# Mutating a minibinder against a Shewanella CesT family protein

The target was a Tir chaperone protein (CesT) family member from Shewanella.

Target sequence: MKNKKFTLLMMEFTQLVQGSSLLLDENHALLCDFDEMSCRIEDGVRVGLNDSILIMISMGGGPFQSEVALRINADFSLSSDGYIAQFQSEEYFFVRGIPLPEHPQALLKTLSNTLDIAKTLKQELSLHVAN

Starting binder, the first baseline: MKELKSLDDINYEELYEIFDGSKEDIEIIVRQTAWAINQGMSLDEAISNVMFIMEHLYDLSDEDKAKVKALTTLIYNYLQ

Backbone model:
């Protein structure tokens, strides 16, 4: 079943930033790159979040320490309303769940802010790596 | 030189009565037609763009496709 509002938002977002056709993967997620960081945007319904999206920014695979990530997650001045996670790979993501943006410009604004946070958190993770 | 009218000037209530479709769908088609014009698309290109969007949102019958084409054409000509 397609989520019409999510699909329309992704198509209009692609028009705003790329001017090209929308490419959703097998899980109906938009994959894109901004500032050399891989971004994944998906409908929150897959994880039980209604009228929401998940933004996931790759921060790479390390060598980061998971204990540092947990401490960053507890510091709202650093992580804001998101969190650092690993899923089934060694890759670290900054994850944010937000209400479905009203229009593509709002998504771009939120995505830009999320990218800035992820860059800062990647730097914090890098300061605490083992030599 | 093209004179584009504002989307705020469109009388949507008249469009809803003329095109027996959902209010939301009519607004999508108007917005997408305006976008296509701003990209410099021809009428045929604008119809293709709007049809692409609508086909990703719905399973369109041939009757539905004819309505999308007709509304796109009307709005394209209005905004010129």
């Amino acid at each position: 079943m397609k989520n019409k509002k999510f699909t329309l938002l992704m198509m209009e977002f692609t028009q705003l930033v790329q001017g090209s056709s929308l490419l959703l993967d097998e899980n109906h997620a938009l994959l894109c790159d901004f500032d050399e960081m891989s971004c994944r945007i998906e409908d929150g319904v897959r994880v039980g979040l209604n009228d929401s999206i998940l933004i996931m920014i790759s921060m790479g695979g390390g060598p980061f320490q998971s204990e540092v990530a947990l401490r960053i997650n507890a510091d709202f001045s650093l992580s804001s309303d998101g969190y650092i996670a690993q899923f089934q790979s060694e890759e670290y993501f900054f994850v944010r769940g937000i209400p479905l943006p009203e229009h593509p410009q709002a998504l771009l604004k939120t995505l830009s802010n999320t990218l800035d946070i992820a860059k800062t958190l990647k730097q914090e993770l890098s300061l605490h790596v083992a030599n | 030189m093209k004179e584009l009218k504002s989307l705020d000037d469109i009388n949507y209530e008249e469009l809803y009565e003329i095109f027996d479709g959902s209010k939301e769908d009519i607004e999508i088609i108007v917005r997408q037609t305006a976008w296509a014009i701003n990209q410099g698309m021809s009428l045929d290109e604008a119809i293709s763009n709007v049809m692409f969007i609508m086909e990703h949102l719905y399973d369109l019958s041939d009757e539905d496709k004819a309505k999308v084409k007709a509304l796109t054409t009307l709005i394209y000509n209005y905004l010129q």

All structures and binding effects described here were computed, not measured.

## Variant 1

Against the target, the binder mutations I28A, N49F and Y58F made for weaker predicted binding. Loop residue Y58 had hydrogen-bonded to target K4, and phenylalanine, lacking the hydroxyl, kept only the packing. A28 still touched target L8, F49 merely grazed the target, and binder F52 lost target M11. Either lost interaction could have contributed.

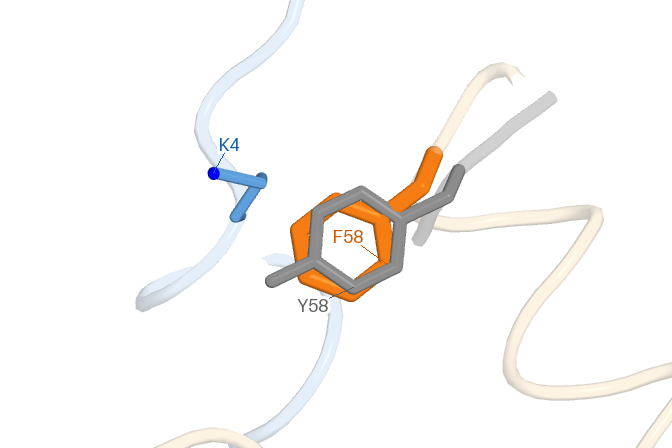
Y58F beside target K4, with the old side chain gray, the new one orange and target residues blue. The close-ups each come from a single predicted structure, whose polar contacts are dashed; the text follows the consensus of the predictions, so the two can differ.

## Variant 2

The computed binding call for E24D with Q32H was a large loss. The complex could not be modelled reliably. In the baseline's helix 2, E24 only brushed target K4, whereas Q32 hydrogen-bonded to target E12 and Q15. A rigid histidine ring may have been unable to replace that flexible amide.

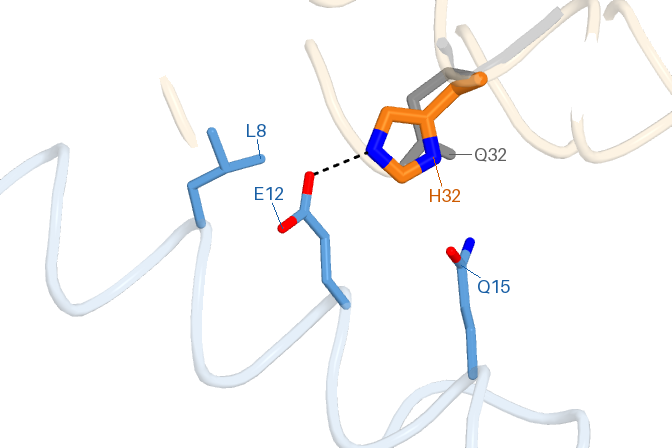
Q32H with target L8, E12 and Q15.

## Variant 3

There was reason to expect that E24W, E55P and L57I made binding much weaker. No dependable pose emerged. L57, in helix 3, had nestled against target K4, T7 and L8. Isoleucine branches closer to the backbone and proline disrupts helices, so either might have disturbed that fit.

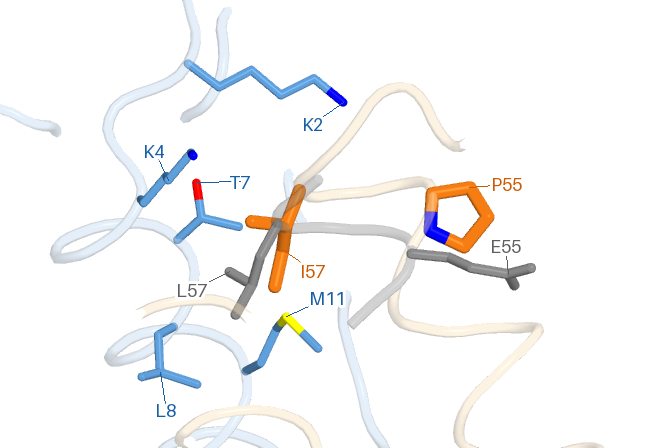
L57I and E55P with target K4, T7, L8 and M11.

## Variant 4

Against the target, N49Y, I53V and L57N made for a far worse predicted binder. Its placement was uncertain. Valine shortened a helix 3 side chain that had rested on target M11, and asparagine put a polar group where leucine had met target L8, plausibly weakening the hydrophobic contact.

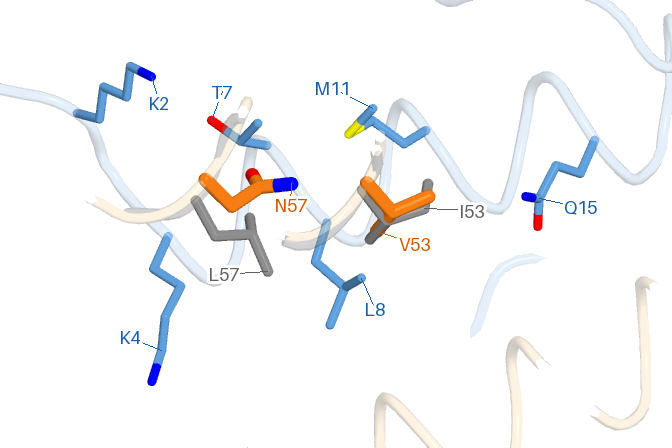
L57N and I53V, laid onto the baseline pose, with target K4, T7, L8 and M11.

## Variant 5

The predicted call for E24Q, R31V and W35Y was a large loss. No binding arrangement could be trusted. In helix 2, R31 had formed a salt bridge with target E12, which valine cannot make, and W35 had offered target Q15 a broader ring than tyrosine's.

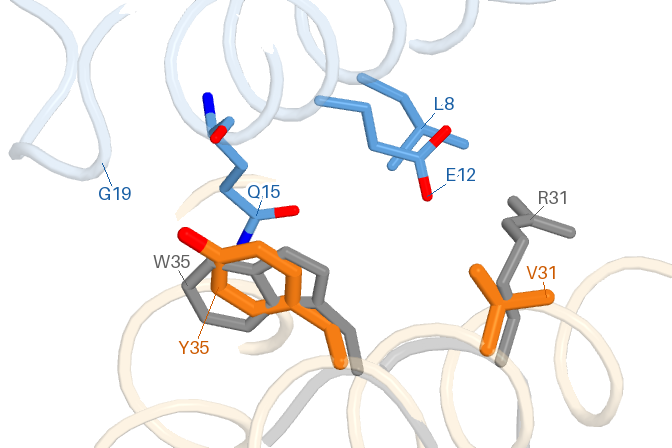
W35Y and R31V, laid onto the baseline pose, with target E12, Q15 and G19.

## Variant 6

E24F, W35F and I53V were expected to weaken binding. F24 made no lasting contact, F35 lay against target Q15 and G19, and V53 still met target M11. The smaller side chains at 35 and 53 perhaps buried less surface, though the contacts showed no clear cause.

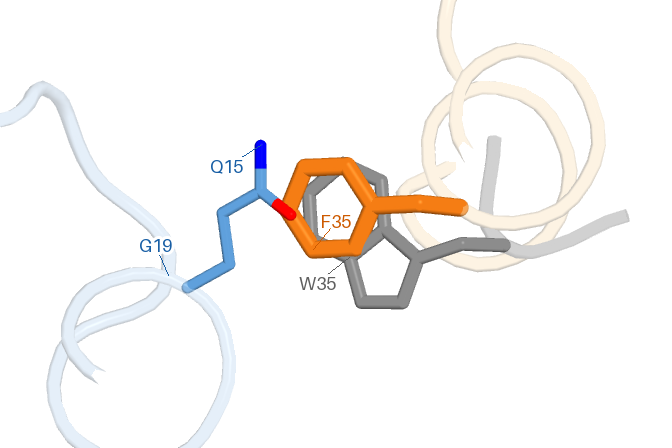
W35F with target Q15 and G19.

## Variant 7

Against the target, I28L, E55L and L57F made for a much poorer binder in the prediction. The pose was unresolved. E55 had been uninvolved, but I28 and L57 had both touched target L8, so reshaping them together may have spoiled the fit around it.

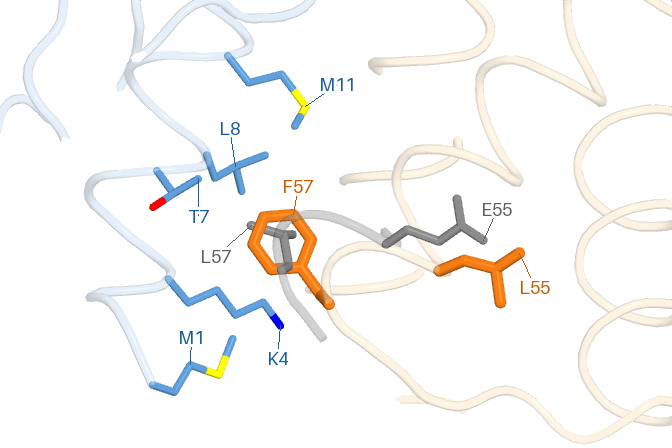
L57F and E55L with target K4, T7, L8 and M11.

## Variant 8

The computed call for Q32N with E55W was a loss. N32 preserved the hydrogen bonds to target E12 and Q15, and W55 stayed clear of the target, as E55 had. The shorter amide might have bonded less comfortably, but the contacts did not explain the decline.

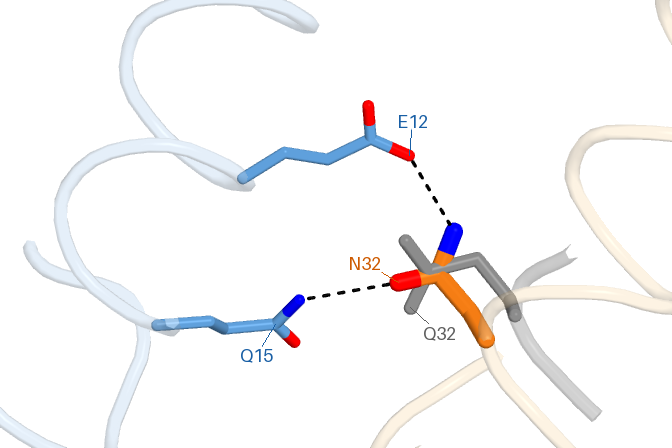
Q32N with target E12 and Q15.

## Variant 9

There was reason to expect that E14G, H56Q and Y58Q left binding about the same. Q56, in helix 3, kept histidine's contacts with target K2 and M11 and reached target L23, as did binder F52. The backbone of binder E55 bonded to target K2. Q58 retained the hydrogen bond to target K4 without tyrosine's packing, and position 14 stayed off the interface. Gains and losses possibly cancelled.

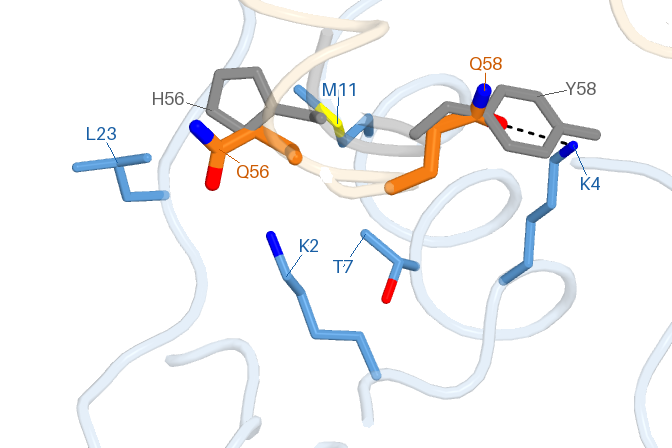
H56Q and Y58Q with target K2, K4, M11 and L23.

## Variant 10

Against the target, H56Q with K65I made for a better predicted binder. Q56 lost the backbone hydrogen bond to target K2 but kept target M11, and both it and binder F52 again reached target L23. Position 65, in helix 4, had no stable contact before or after. Wider nonpolar coverage was therefore a plausible cause, although H56Q was not tested alone. Both mutations entered the baseline.

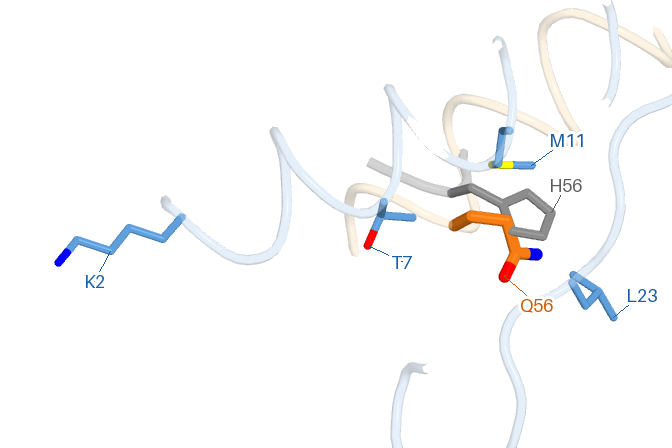
H56Q with target K2, M11 and L23.

## Variant 11

The predicted call for F52W with Y58N was a large loss. F52, in helix 3, had spanned target M11, S21 and L23, whereas tryptophan held only M11. Binder Q56 also lost target L23, and N58 hydrogen-bonded to target K4 without packing against it. In this combination, the thinner contact may have been costly.

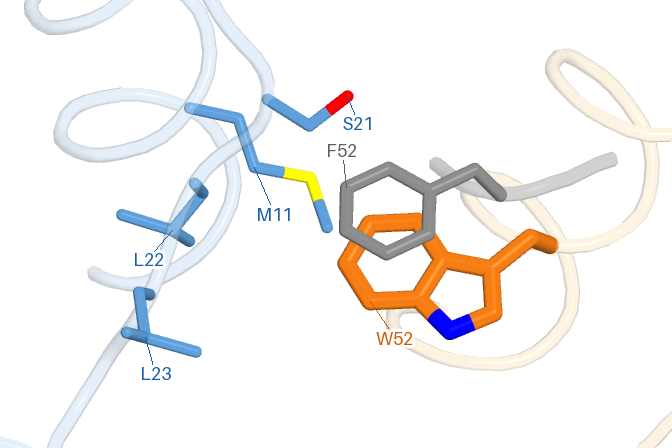
F52W with target M11, S21 and L23.

## Variant 12

There was reason to expect that F52L with L57M weakened binding. L52 lost target M11, M57 lost target L8, and binder Q32 no longer bonded to target E12. New hydrogen bonds from binder N49, E55 and Q56 to target S21, K2 and L24, respectively, apparently did not compensate.

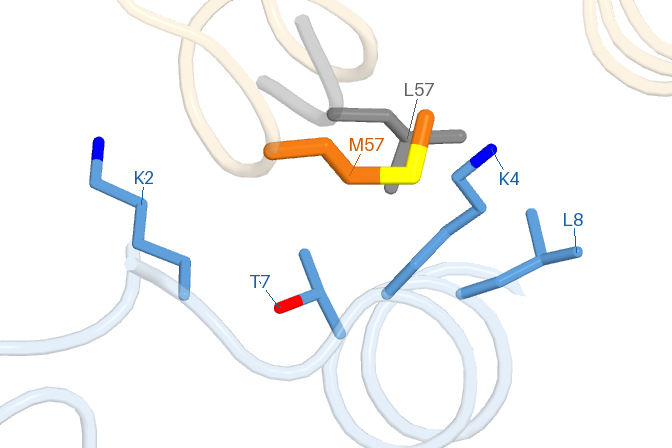
L57M with target K4, T7 and L8.

## Variant 13

Against the target, N49H, I53F and E55S made for an improved binder in the prediction. I53 had touched only target M11, while the larger phenylalanine ring extended to target L8 and E12. The backbone of S55 hydrogen-bonded to target K2, and H49, like N49, skimmed target Q15. These additions seemingly outweighed lost contacts with target G19 and L23. All three mutations joined the baseline.

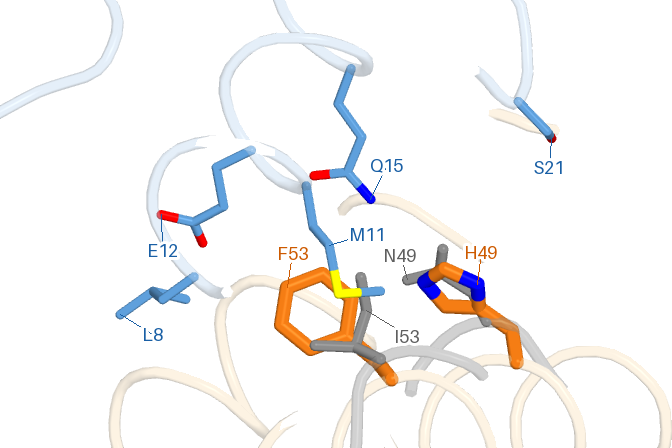
I53F and N49H with target L8, M11, E12 and Q15.

## Variant 14

The computed call for W35F, F53V and L57M was a loss. F35 still met target Q15, but V53 withdrew from target L8 and E12, and M57 lost target T7. The smaller valine and more flexible methionine probably fitted the target helix less closely.

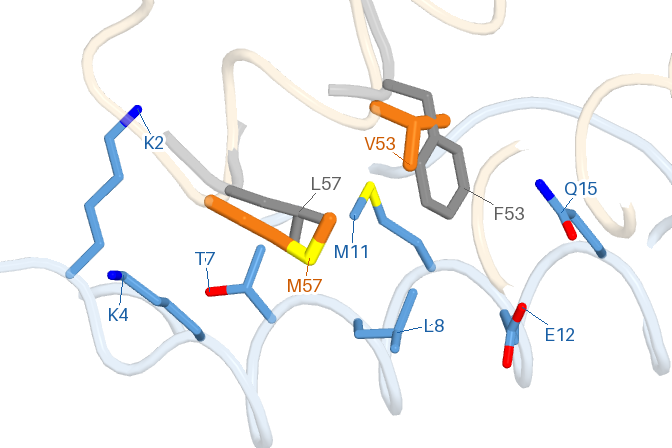
L57M and F53V with target T7, L8, M11 and E12.

## Variant 15

D8K, I28T and F53I were expected to leave binding roughly unchanged. I53 kept only target M11, which binder L57 now also reached, perhaps compensating. T28 still touched target L8, the binder's loop position 8 stayed off the interface, and binder E24 lost a salt bridge to target K4. A ring at 53 thus appeared dispensable in this combination.

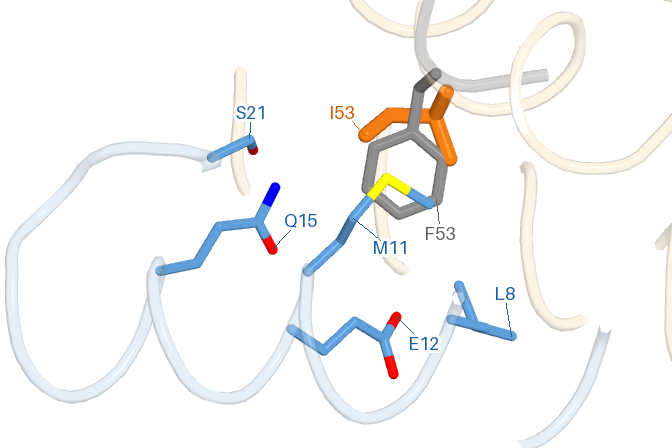
F53I with target L8, M11 and E12.

## Variant 16

Against the target, D9K, F52W and Y58Q made for stronger predicted binding. W52 kept target M11 and added target S21. Q58 hydrogen-bonded to target K4 without tyrosine's packing, binder E24 lost its salt bridge to that lysine, and loop position 9 made no lasting contact. F52W had fared badly in variant 11, so its effect probably depended on context, such as the neighbouring F53 or the longer amide at 58. All three mutations were carried into the baseline.

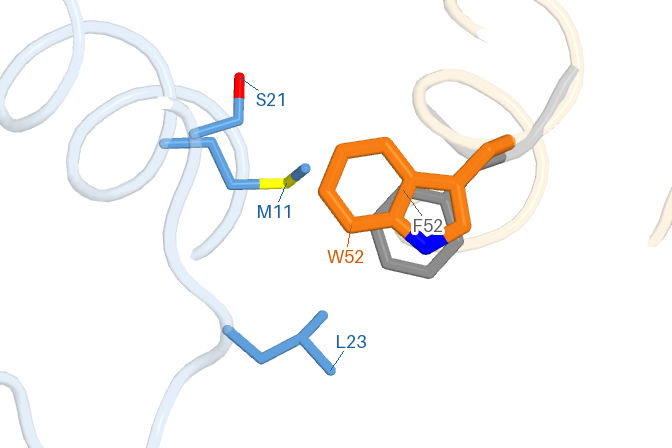
F52W with target M11, S21 and L23.

## Variant 17

The predicted call for E24D, L57F and Q58L was a loss. F57 traded target T7 for M11, and D24 lost glutamate's faint contacts with target K4 and L8. L58 could not hydrogen-bond through its side chain and only grazed target K4. As in variant 1, losing that bond may have mattered.

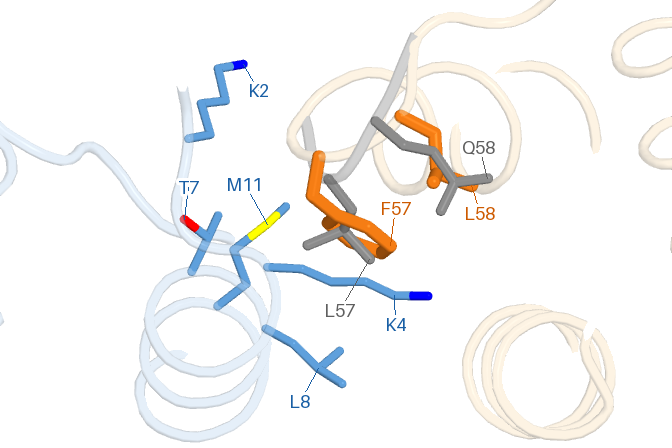
L57F and Q58L with target K4, T7, L8 and M11.

## What the target asks of a binder

The best design was variant 16, carrying D9K, N49H, F52W, I53F, E55S, H56Q, Y58Q and K65I. It was predicted to bind far better than the starting design, with a confidently modelled interface.

Final sequence: MKELKSLDKINYEELYEIFDGSKEDIEIIVRQTAWAINQGMSLDEAISHVMWFMSQLQDLSDEDIAKVKALTTLIYNYLQ

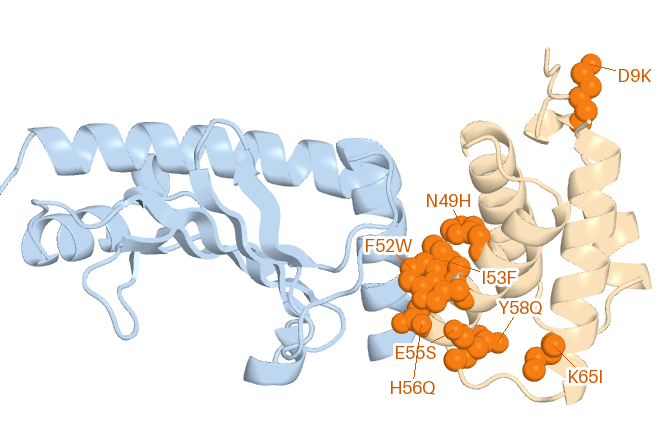
The final complex, with the target pale blue, the binder pale orange and side chains that differ from the start as orange spheres.

The predictions favored hydrophobic cover for target L8 and M11. Binder I28, F53 and L57 met the leucine, while W52, F53 and Q56 surrounded the methionine, with W52 extending to target S21 and Q56 to target L23. Threonine at 28 and isoleucine at 53 were tolerated together.

Around this patch, the predictions favored polar partners: binder R31 for a salt bridge with target E12, and Q32 for hydrogen bonds to target E12 and Q15, with W35 lying against the latter. Target K4 took a salt bridge from binder D25 and a hydrogen bond from glutamine at 58.

The predictions argued against replacing binder R31, Q32, W35 or L57, putting valine at 53, or placing a side chain unable to hydrogen-bond at 58. Every variant that did so was computed to bind worse, although each carried several mutations, so no single one could be blamed with certainty.